Interviewer: The target is ribonuclease H from Mycena albidolilacea: MGNGAGGIWTATKFAPPAGSANPQDVFAVRRVAAVKSVPFQRFCLRRRHANSPECAPAGLRTMCVFADGACINNGSTTVAPQAGCGFVFNRAQGGTVGFPLEKEGPDGLGHAHTSNRAELRAVIGALEFRSWWGERWERIVIVTDSTYVAGGATEWIRIWAGRKWVKSSGSKVQNQDLWELLSAKIGGYAEGGCEISFWSVPRKYNQEADGAATAAAAREGLQSYQKQTGILV

The starting nanobody is: QVQLQESGGGLVQPGGSLRLSCAASGSTSGIRAMGWYRQVPGKERELVATITRNGLTTFADSARGRFTISRGNAKNTVYLQMNNLKPEDTAVYYCWSFLRGYKDTDTWGQGTQVTVSS

A model of the two together, with the target as the first chain:
């Protein structure tokens, strides 16, 4: 929830019902009402969980998206590190998206390819892919195996912004450009009536997003930032 | 540790075919992708093809349409089928694996020579 001092938006933490660690126990693939003649598939909150205290308020129309990043050749002296991003929003064709990490961020500056940057960029990619509130989703749960992304989006970003993006050591917080962009996206979703929550899960439950990110890391990325968008999927 | 053993390189005439194999051994449970890079002396090592644990493939432009990559039944072996070989495919081919763990790690084989010459 919420706009904070300095205009920084944060996400909430999703607490799974009954302490479940497996997203398949909480979300199911369902066909949802189509805007056109083609029905969409989404990972929808199971009906039995719609009124649980962790999923309150009762009746929020909720879906999840899996997200991951990968950075290959990290530490190699013969091949430059390359990162890729992946997210999964259904089980149908086109429901898995992989894209290489760009060389320059939305700030127009070059940024080193790292797993953390790719994991953050994957979440932004998922949120830019569609305006999910246009499908009447009231909550999007981002499923990730990254404590960096989940912790940053729900807690640390407010601390970093309050300290003007400088760590106690005096060094700069990495990926400020993407963190500010993510915060702006969370705010835009809130204005559209859609809450963004994060669920940090063990890697074994995020394998499809991991595969998409890893495959994308092997592809040549663009120089500059570009949105990933989906139409009629 | 993961160790990679390549086989299947050799000499072939233009238009011919070769199949490279790479077997991973050791602590292989963390492998998320395997594949092949190649290197011509004096040039940078370049990607040829990769395949992820769940079967997603990536190819360099120079390989697309002529090469295929697959995994063996145990998923710790990767094969590169190279068809319609050209003299510019001559290089040392290195098996590559990518592991997700506490820190992401790449592992390389010793390389196998492929020579395409008439």
């Amino acid at each position: 929830m919420g706009n904070g001092a300095g205009g920084i938006w944060t996400a909430t933490k999703f607490a799974p019902p009954a302490g479940s660690a497996n997203p398949q126990d909480v979300f199911a693939v369902r066909r949802v009402a189509a805007v056109k003649s083609v029905p969409f598939q989404r990972f929808c909150l199971r009906r039995r969980h719609a009124n649980s205290p962790e999923c309150a308020p009762a009746g929020l129309r909720t879906m999840c998206v899996f997200a991951d990043g990968a950075c290959i050749n990290n530490g190699s002296t013969t091949v430059a590190p390359q990162a890729g991003c992946g997210f999964v929003f259904n089980r149908a064709q086109g429901g898995t998206v992989g894209f290489p990490l760009e060389k320059e961020g939305p700030d127009g500056l070059g940024h080193a390819h790292t797993s953390n940057r790719a994991e953050l960029r994957a979440v932004i990619g998922a949120l830019e892919f569609r305006s999910w509130w246009g499908e009447r989703w009231e909550r999007i749960v981002i499923v990730t195996d990254s404590t960096y992304v989940a912790g940053g989006a729900t807690e640390w970003i407010r601390i970093w912004a309050g300290r003007k993006w400088v760590k106690s050591s005096g060094s700069k917080v990495q990926n400020q450009d993407l963190w500010e962009l993510l915060s702006a996206k969370i705010g835009g979703y809130a204005e559209g009536g859609c809450e963004i929550s994060f669920w940090s899960v063990p890697r074994k439950y995020n394998q499809e997003a991991d595969g998409a990110a890893t495959a994308a890391a092997a592809r040549e990325g663009l120089q500059s930032y570009q949105k990933q968008t989906g139409i009629l999927v | 540790q993961v160790q990679l053993q390549e086989s299947g390189g050799g000499l072939v005439q233009p238009g011919g075919s070769l199949r490279l194999s790479c077997a991973a051994s050791g602590s292989t449970s963390g492998i998320r992708a395997m594949g092949w890079y190649r290197q011509v002396p004096g040039k940078e090592r370049e990607l040829v093809a990769t395949i992820t644990r769940n079967g997603l493939t990536t190819f360099a432009d120079s390989a697309r349409g002529r090469f295929t990559i697959s995994r063996g039944n145990a998923k710790n072996t990767v094969y590169l089928q190279m068809n319609n070989l050209k003299p510019e495919d001559t290089a040392v081919y290195y098996c590559w694996s990518f592991l997700r763990g506490y820190k992401d790690t790449d592992t390389w084989g010793q390389g196998t020579q492929v020579t395409v010459s008439s």

Designer: Every structure and effect on binding here is a computed prediction, not a measurement.

Interviewer: With residues numbered sequentially along each chain, what does the binder replacement T58Y do?

Designer: Thr58, in CDR2, hydrogen-bonds to the backbone of target Ala215 and rests against Ala218. The variant is predicted to bind far more weakly than the starting design, our reference. It has no reliable placement, perhaps because tyrosine is too large to sit against that helix.

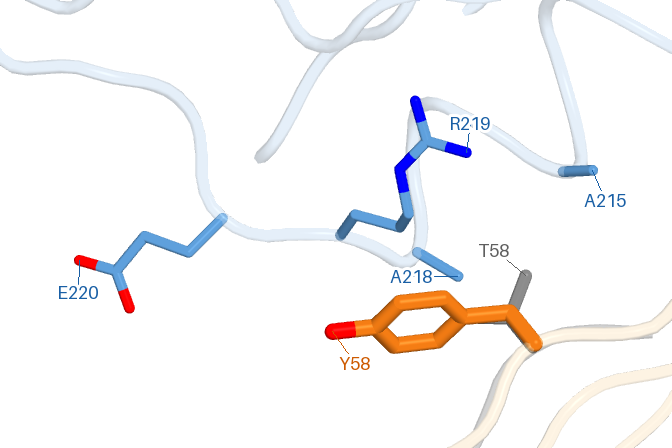
T58Y beside target Ala215 and Ala218, with the old side chain gray, the new one orange and target residues blue. Only one of the repeated predictions is pictured each time, with dashes for its possible hydrogen bonds; the text counts only contacts that most of the models share.

Interviewer: What about R100Y, in CDR3?

Designer: Arg100 forms salt bridges with target Asp68, Glu119, Asp145 and Asp210, bonds to the Gly69 backbone, and lies against Arg203. The score is essentially unchanged, so the reference stays. Tyrosine contacts target Arg203 and hydrogen-bonds to Asp210. Relief from repulsion between the arginines may offset the lost salt bridges.

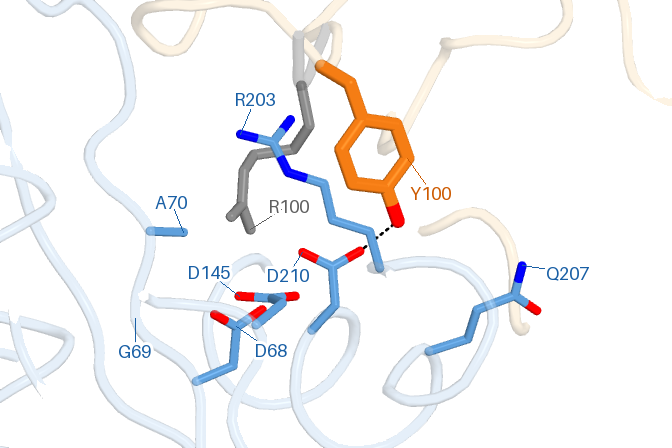
R100Y among target Asp68, Asp145, Arg203 and Asp210.

Interviewer: And A33P, in CDR1?

Designer: Ala33 only grazes target Thr214. Proline is expected to hurt greatly, and the binder's position becomes uncertain. So slight a contact hardly explains that; proline may distort the binder's backbone.

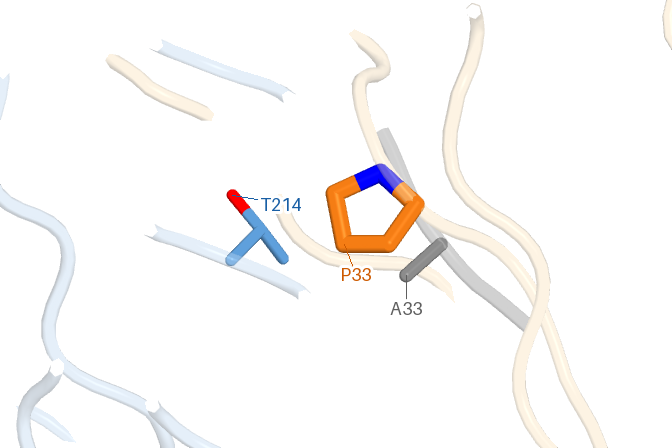
A33P next to target Thr214.

Interviewer: How does D104Y fare?

Designer: Asp104, in CDR3, hydrogen-bonds to target Ser115. This variant is far inferior by the score. No dependable complex emerges, possibly because a bulky ring cannot fit where the small acid sits.

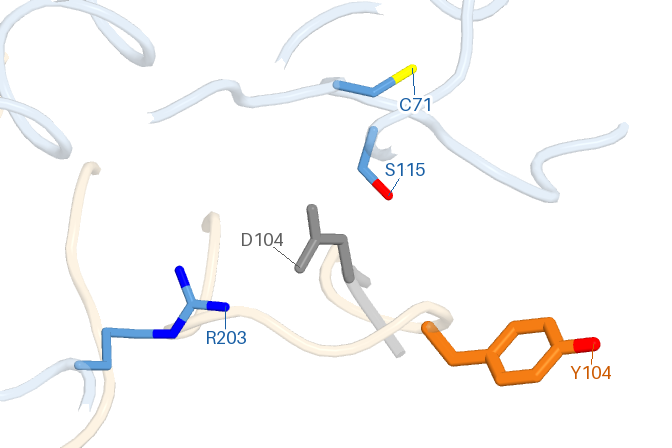
D104Y with target Cys71, Ser115 and Arg203.

Interviewer: What happens with D106M?

Designer: Asp106, also in CDR3, leans on target Asn73 and bonds to the backbone of Asn73 and Asn74. Methionine is predicted to diminish binding sharply. Its contacts are unresolved, but a nonpolar side chain presumably cannot keep those bonds to the target's loop.

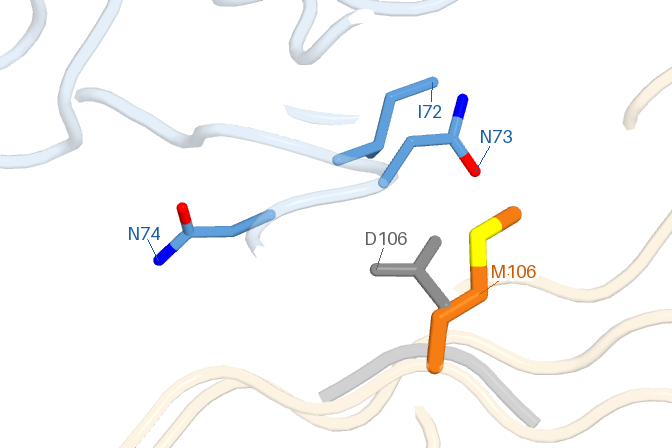
D106M overlaid on the reference pose, near target Ile72, Asn73 and Asn74.

Interviewer: What does T58I do?

Designer: It replaces the threonine touching target Ala215 and Ala218. Much weaker binding is predicted, with no settled arrangement. Isoleucine is branched like threonine but lacks its hydroxyl, so together with tyrosine it suggests that this position needs a small hydrogen-bonding group.

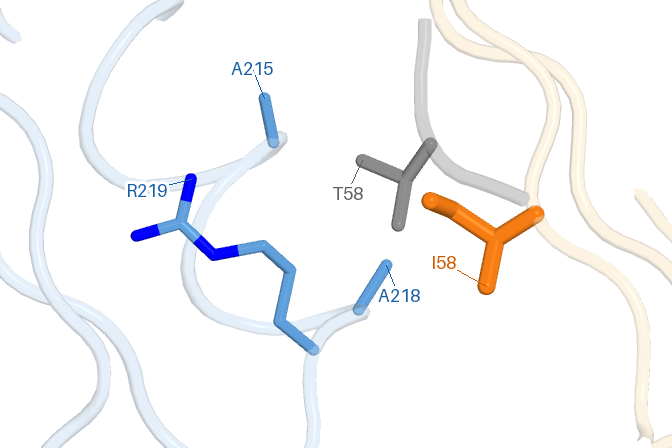
T58I beside target Ala215, Ala218 and Arg219.

Interviewer: And L56F, nearby in CDR2?

Designer: Leu56 sits against target Ala215. By the score, phenylalanine is greatly inferior. The binder cannot be placed with confidence; the rigid ring may fit the helix surface poorly.

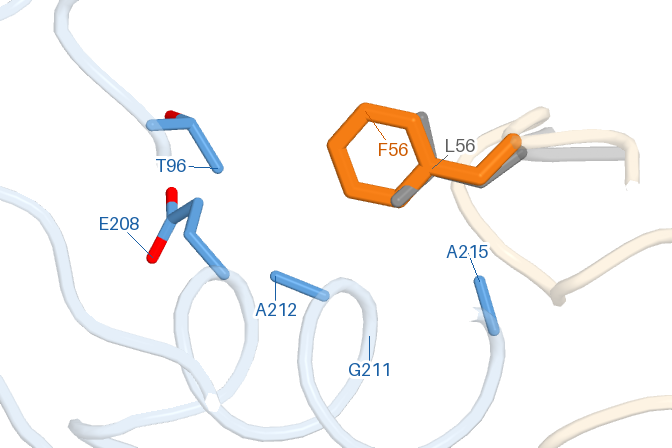
L56F near target Gly211, Ala212 and Ala215.

Interviewer: How about D106E?

Designer: This lengthens the acid that bonds to the backbone of target Asn73 and Asn74. It is expected to hurt badly, and gives no trustworthy pose. Since the charge is preserved, reach probably matters here.

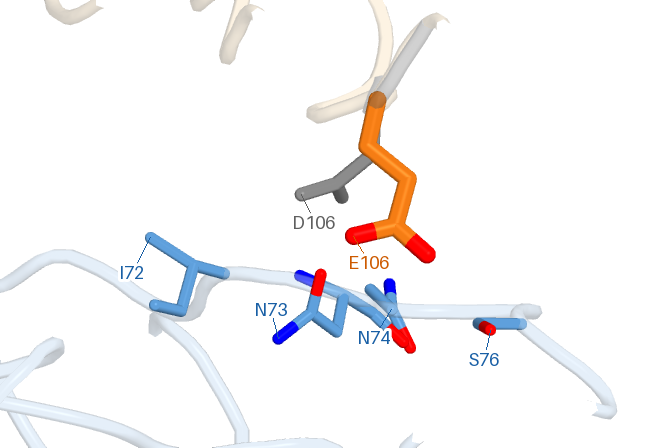
D106E overlaid on the reference pose, near target Asn73, Asn74 and Ser76.

Interviewer: What comes of D104N?

Designer: The aspartate bonded to target Ser115 becomes a neutral amide. That is predicted to diminish binding, though less than tyrosine does. The binding geometry is again uncertain, but the comparison suggests that both size and charge count.

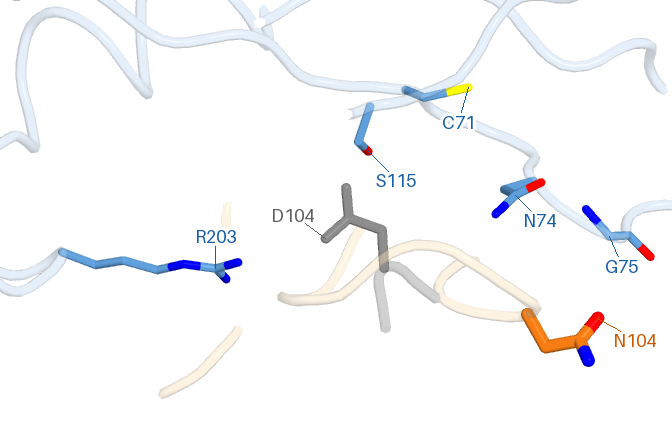
D104N overlaid on the reference pose, near target Asn74, Ser115 and Arg203.

Interviewer: And G101Y, in CDR3?

Designer: The Gly101 backbone hydrogen-bonds to target Arg203. Tyrosine is predicted to boost binding greatly, and this variant becomes the reference. Tyr101 merely brushes that arginine, which now bonds to the backbone of binder Arg100. Binder Arg32 gains contacts with target Gly69 and Ala70, while binder Tyr37 loses target Asn73 and Val79, and binder Arg45 also leaves Val79. The benefit may come from a shifted fit more than from the ring's own contact.

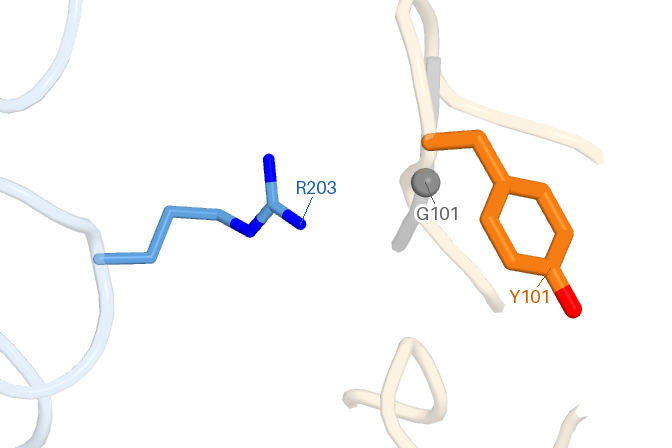
G101Y beside target Arg203.

Interviewer: What does T50P do in that background?

Designer: Thr50, in CDR2, scarcely reaches target Ala218. The variant is inferior by the score and is dropped. Proline settles against Ala218, and binder Tyr37 regains target Asn73. However, binder Thr58, Asp104 and Asp106 lose contacts with target Ala218, Asn74 and Ile72, respectively, which may outweigh the gains.

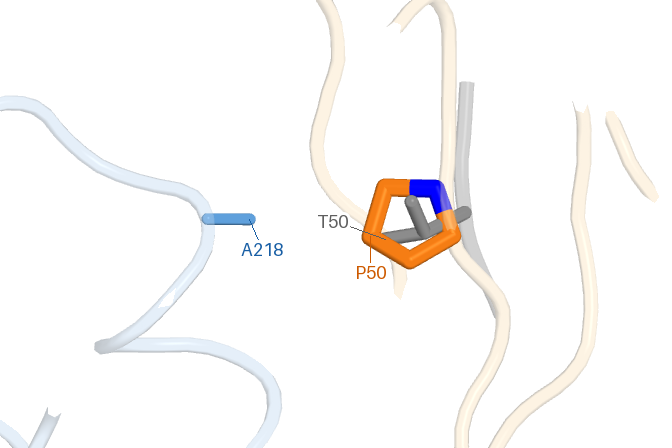
T50P next to target Ala218.

Interviewer: How does D106N compare?

Designer: In this reference, Asp106 touches target Ile72 and Asn73 and bonds to the Asn73 backbone. The variant is predicted to bind more tightly and becomes the reference. Asparagine keeps the Asn73 contacts. Binder Tyr37 and Arg45 recover their hold on that loop, while binder Arg32 loses target Asp68, Gly69 and Ala70. Given methionine and glutamate, the position seems to want a short polar side chain, with no need for charge.

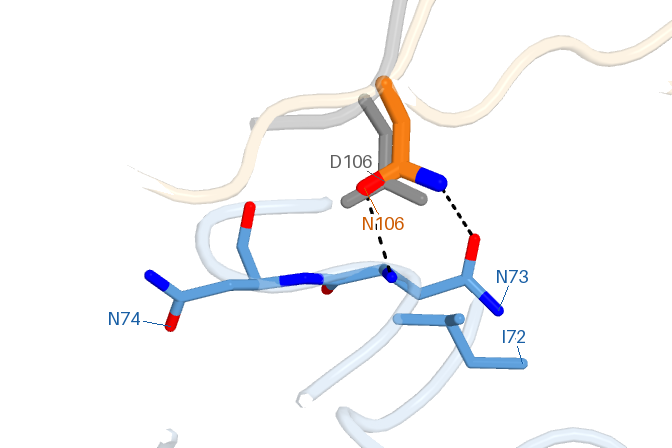
D106N with target Ile72, Asn73 and Asn74.

Interviewer: What about R53S together with Y101G?

Designer: Neither Arg53, in CDR2, nor Tyr101 has a lasting target contact in the reference. The pair is expected to help, so both carry forward, restoring the original glycine. Neither new residue makes steady contact, and binder Asp104 loses its bond to target Ser115. The contacts don't explain the gain, and neither replacement can be credited alone.

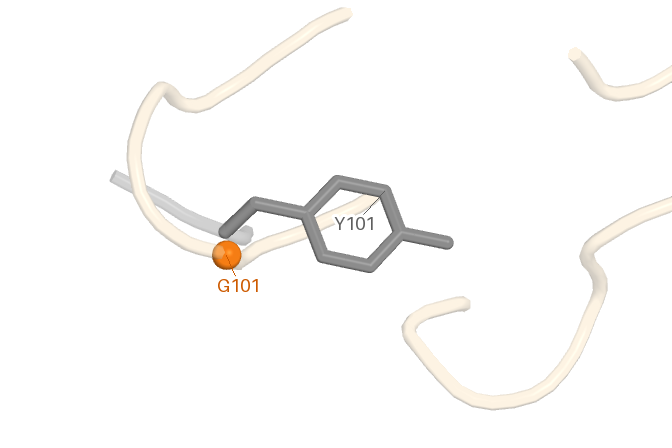
Y101G, with no target residue near enough to draw.

Interviewer: And L56Y with T58Y?

Designer: Leu56 touches target Ala215, while binder Thr58 bonds to that residue's backbone and meets target Ala218 and Arg219. Predicted binding is far weaker, so the reference stands. No clear docking emerges. Crowding against the helix would fit the earlier replacements at both positions.

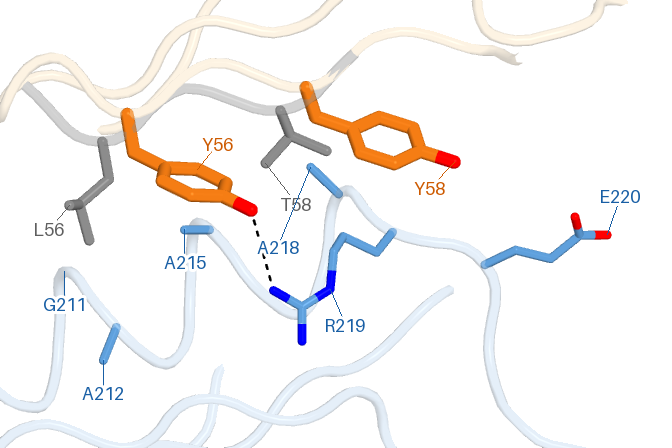
L56Y and T58Y along target Ala212, Ala215, Ala218 and Arg219.

Interviewer: What happens with R32I and G101N?

Designer: Arg32, in CDR1, forms a salt bridge with target Asp210; binder Gly101 has no consistent partner. Together the replacements are expected to hurt and are not kept. Isoleucine rests on target Thr214, and asparagine finds no steady contact. Losing the salt bridge is a plausible cause, but the effects cannot be separated.

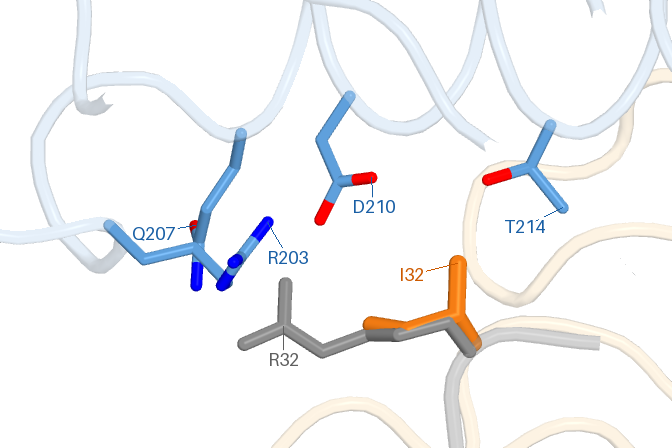
R32I near target Asp210 and Thr214.

Interviewer: How about R32Y with W96Y?

Designer: Arg32 pairs with target Asp210, and Trp96, in CDR3, lies against target Ile72 and hydrogen-bonds to Asn73. This variant is far inferior by the score, and its placement is unreliable. It may loosen the hold on both helix and loop, though neither replacement is isolated.

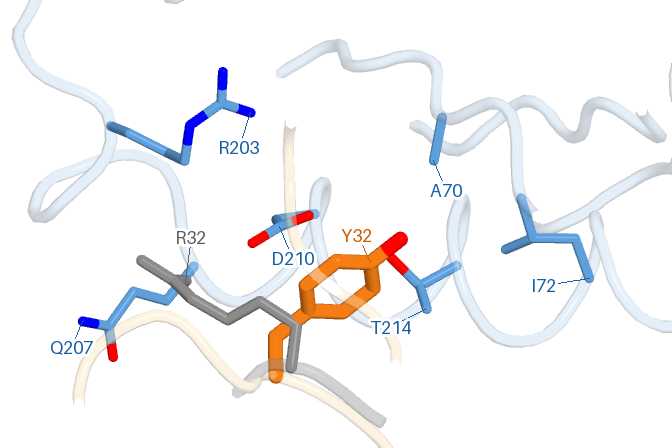
R32Y overlaid on the reference pose, near target Ala70, Asp210 and Thr214.

Interviewer: Which design is best overall?

Designer: The one carrying R53S and D106N, with glycine back at 101, which is predicted to bind far more tightly than the start: QVQLQESGGGLVQPGGSLRLSCAASGSTSGIRAMGWYRQVPGKERELVATITSNGLTTFADSARGRFTISRGNAKNTVYLQMNNLKPEDTAVYYCWSFLRGYKDTNTWGQGTQVTVSS

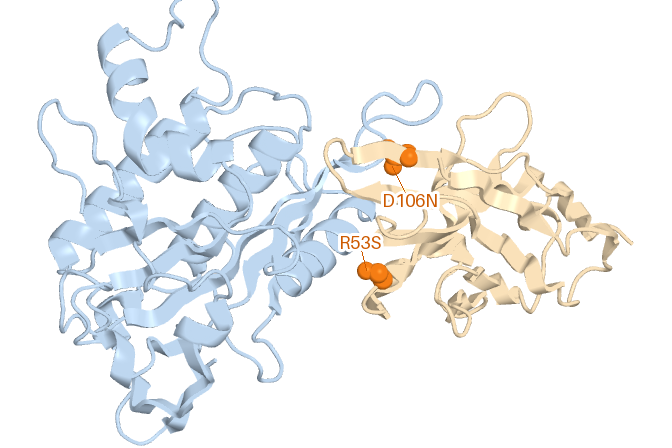
The final complex, with the target pale blue, the binder pale orange and side chains that differ from the start as orange spheres.

Interviewer: So what does this target want from a binder?

Designer: The predictions favor a close fit to both a loop and a helix. Along the target strand and loop from Ala70 to Val79, binder Phe98 and Trp96 supply aromatic packing, while framework Tyr37, Arg45 and Trp108 cover target Val79. Binder position 106 does best with a short, neutral amide bonding to the backbone of target Asn73.

On the helix around target Ala215, they favor modest side chains: binder Leu56 and the hydroxyl-bearing Thr58, supported by Thr52 and Leu47. Binder Arg32 and Arg100 meet the target's acidic patch around Asp210, although tyrosine serves about equally at 100. Aspartate is preferred at binder 104, even though its bond to target Ser115 does not persist.

They disfavor aromatic rings at binder 56, 58 and 104, isoleucine at 58, longer side chains at 106, and proline at 33 or 50.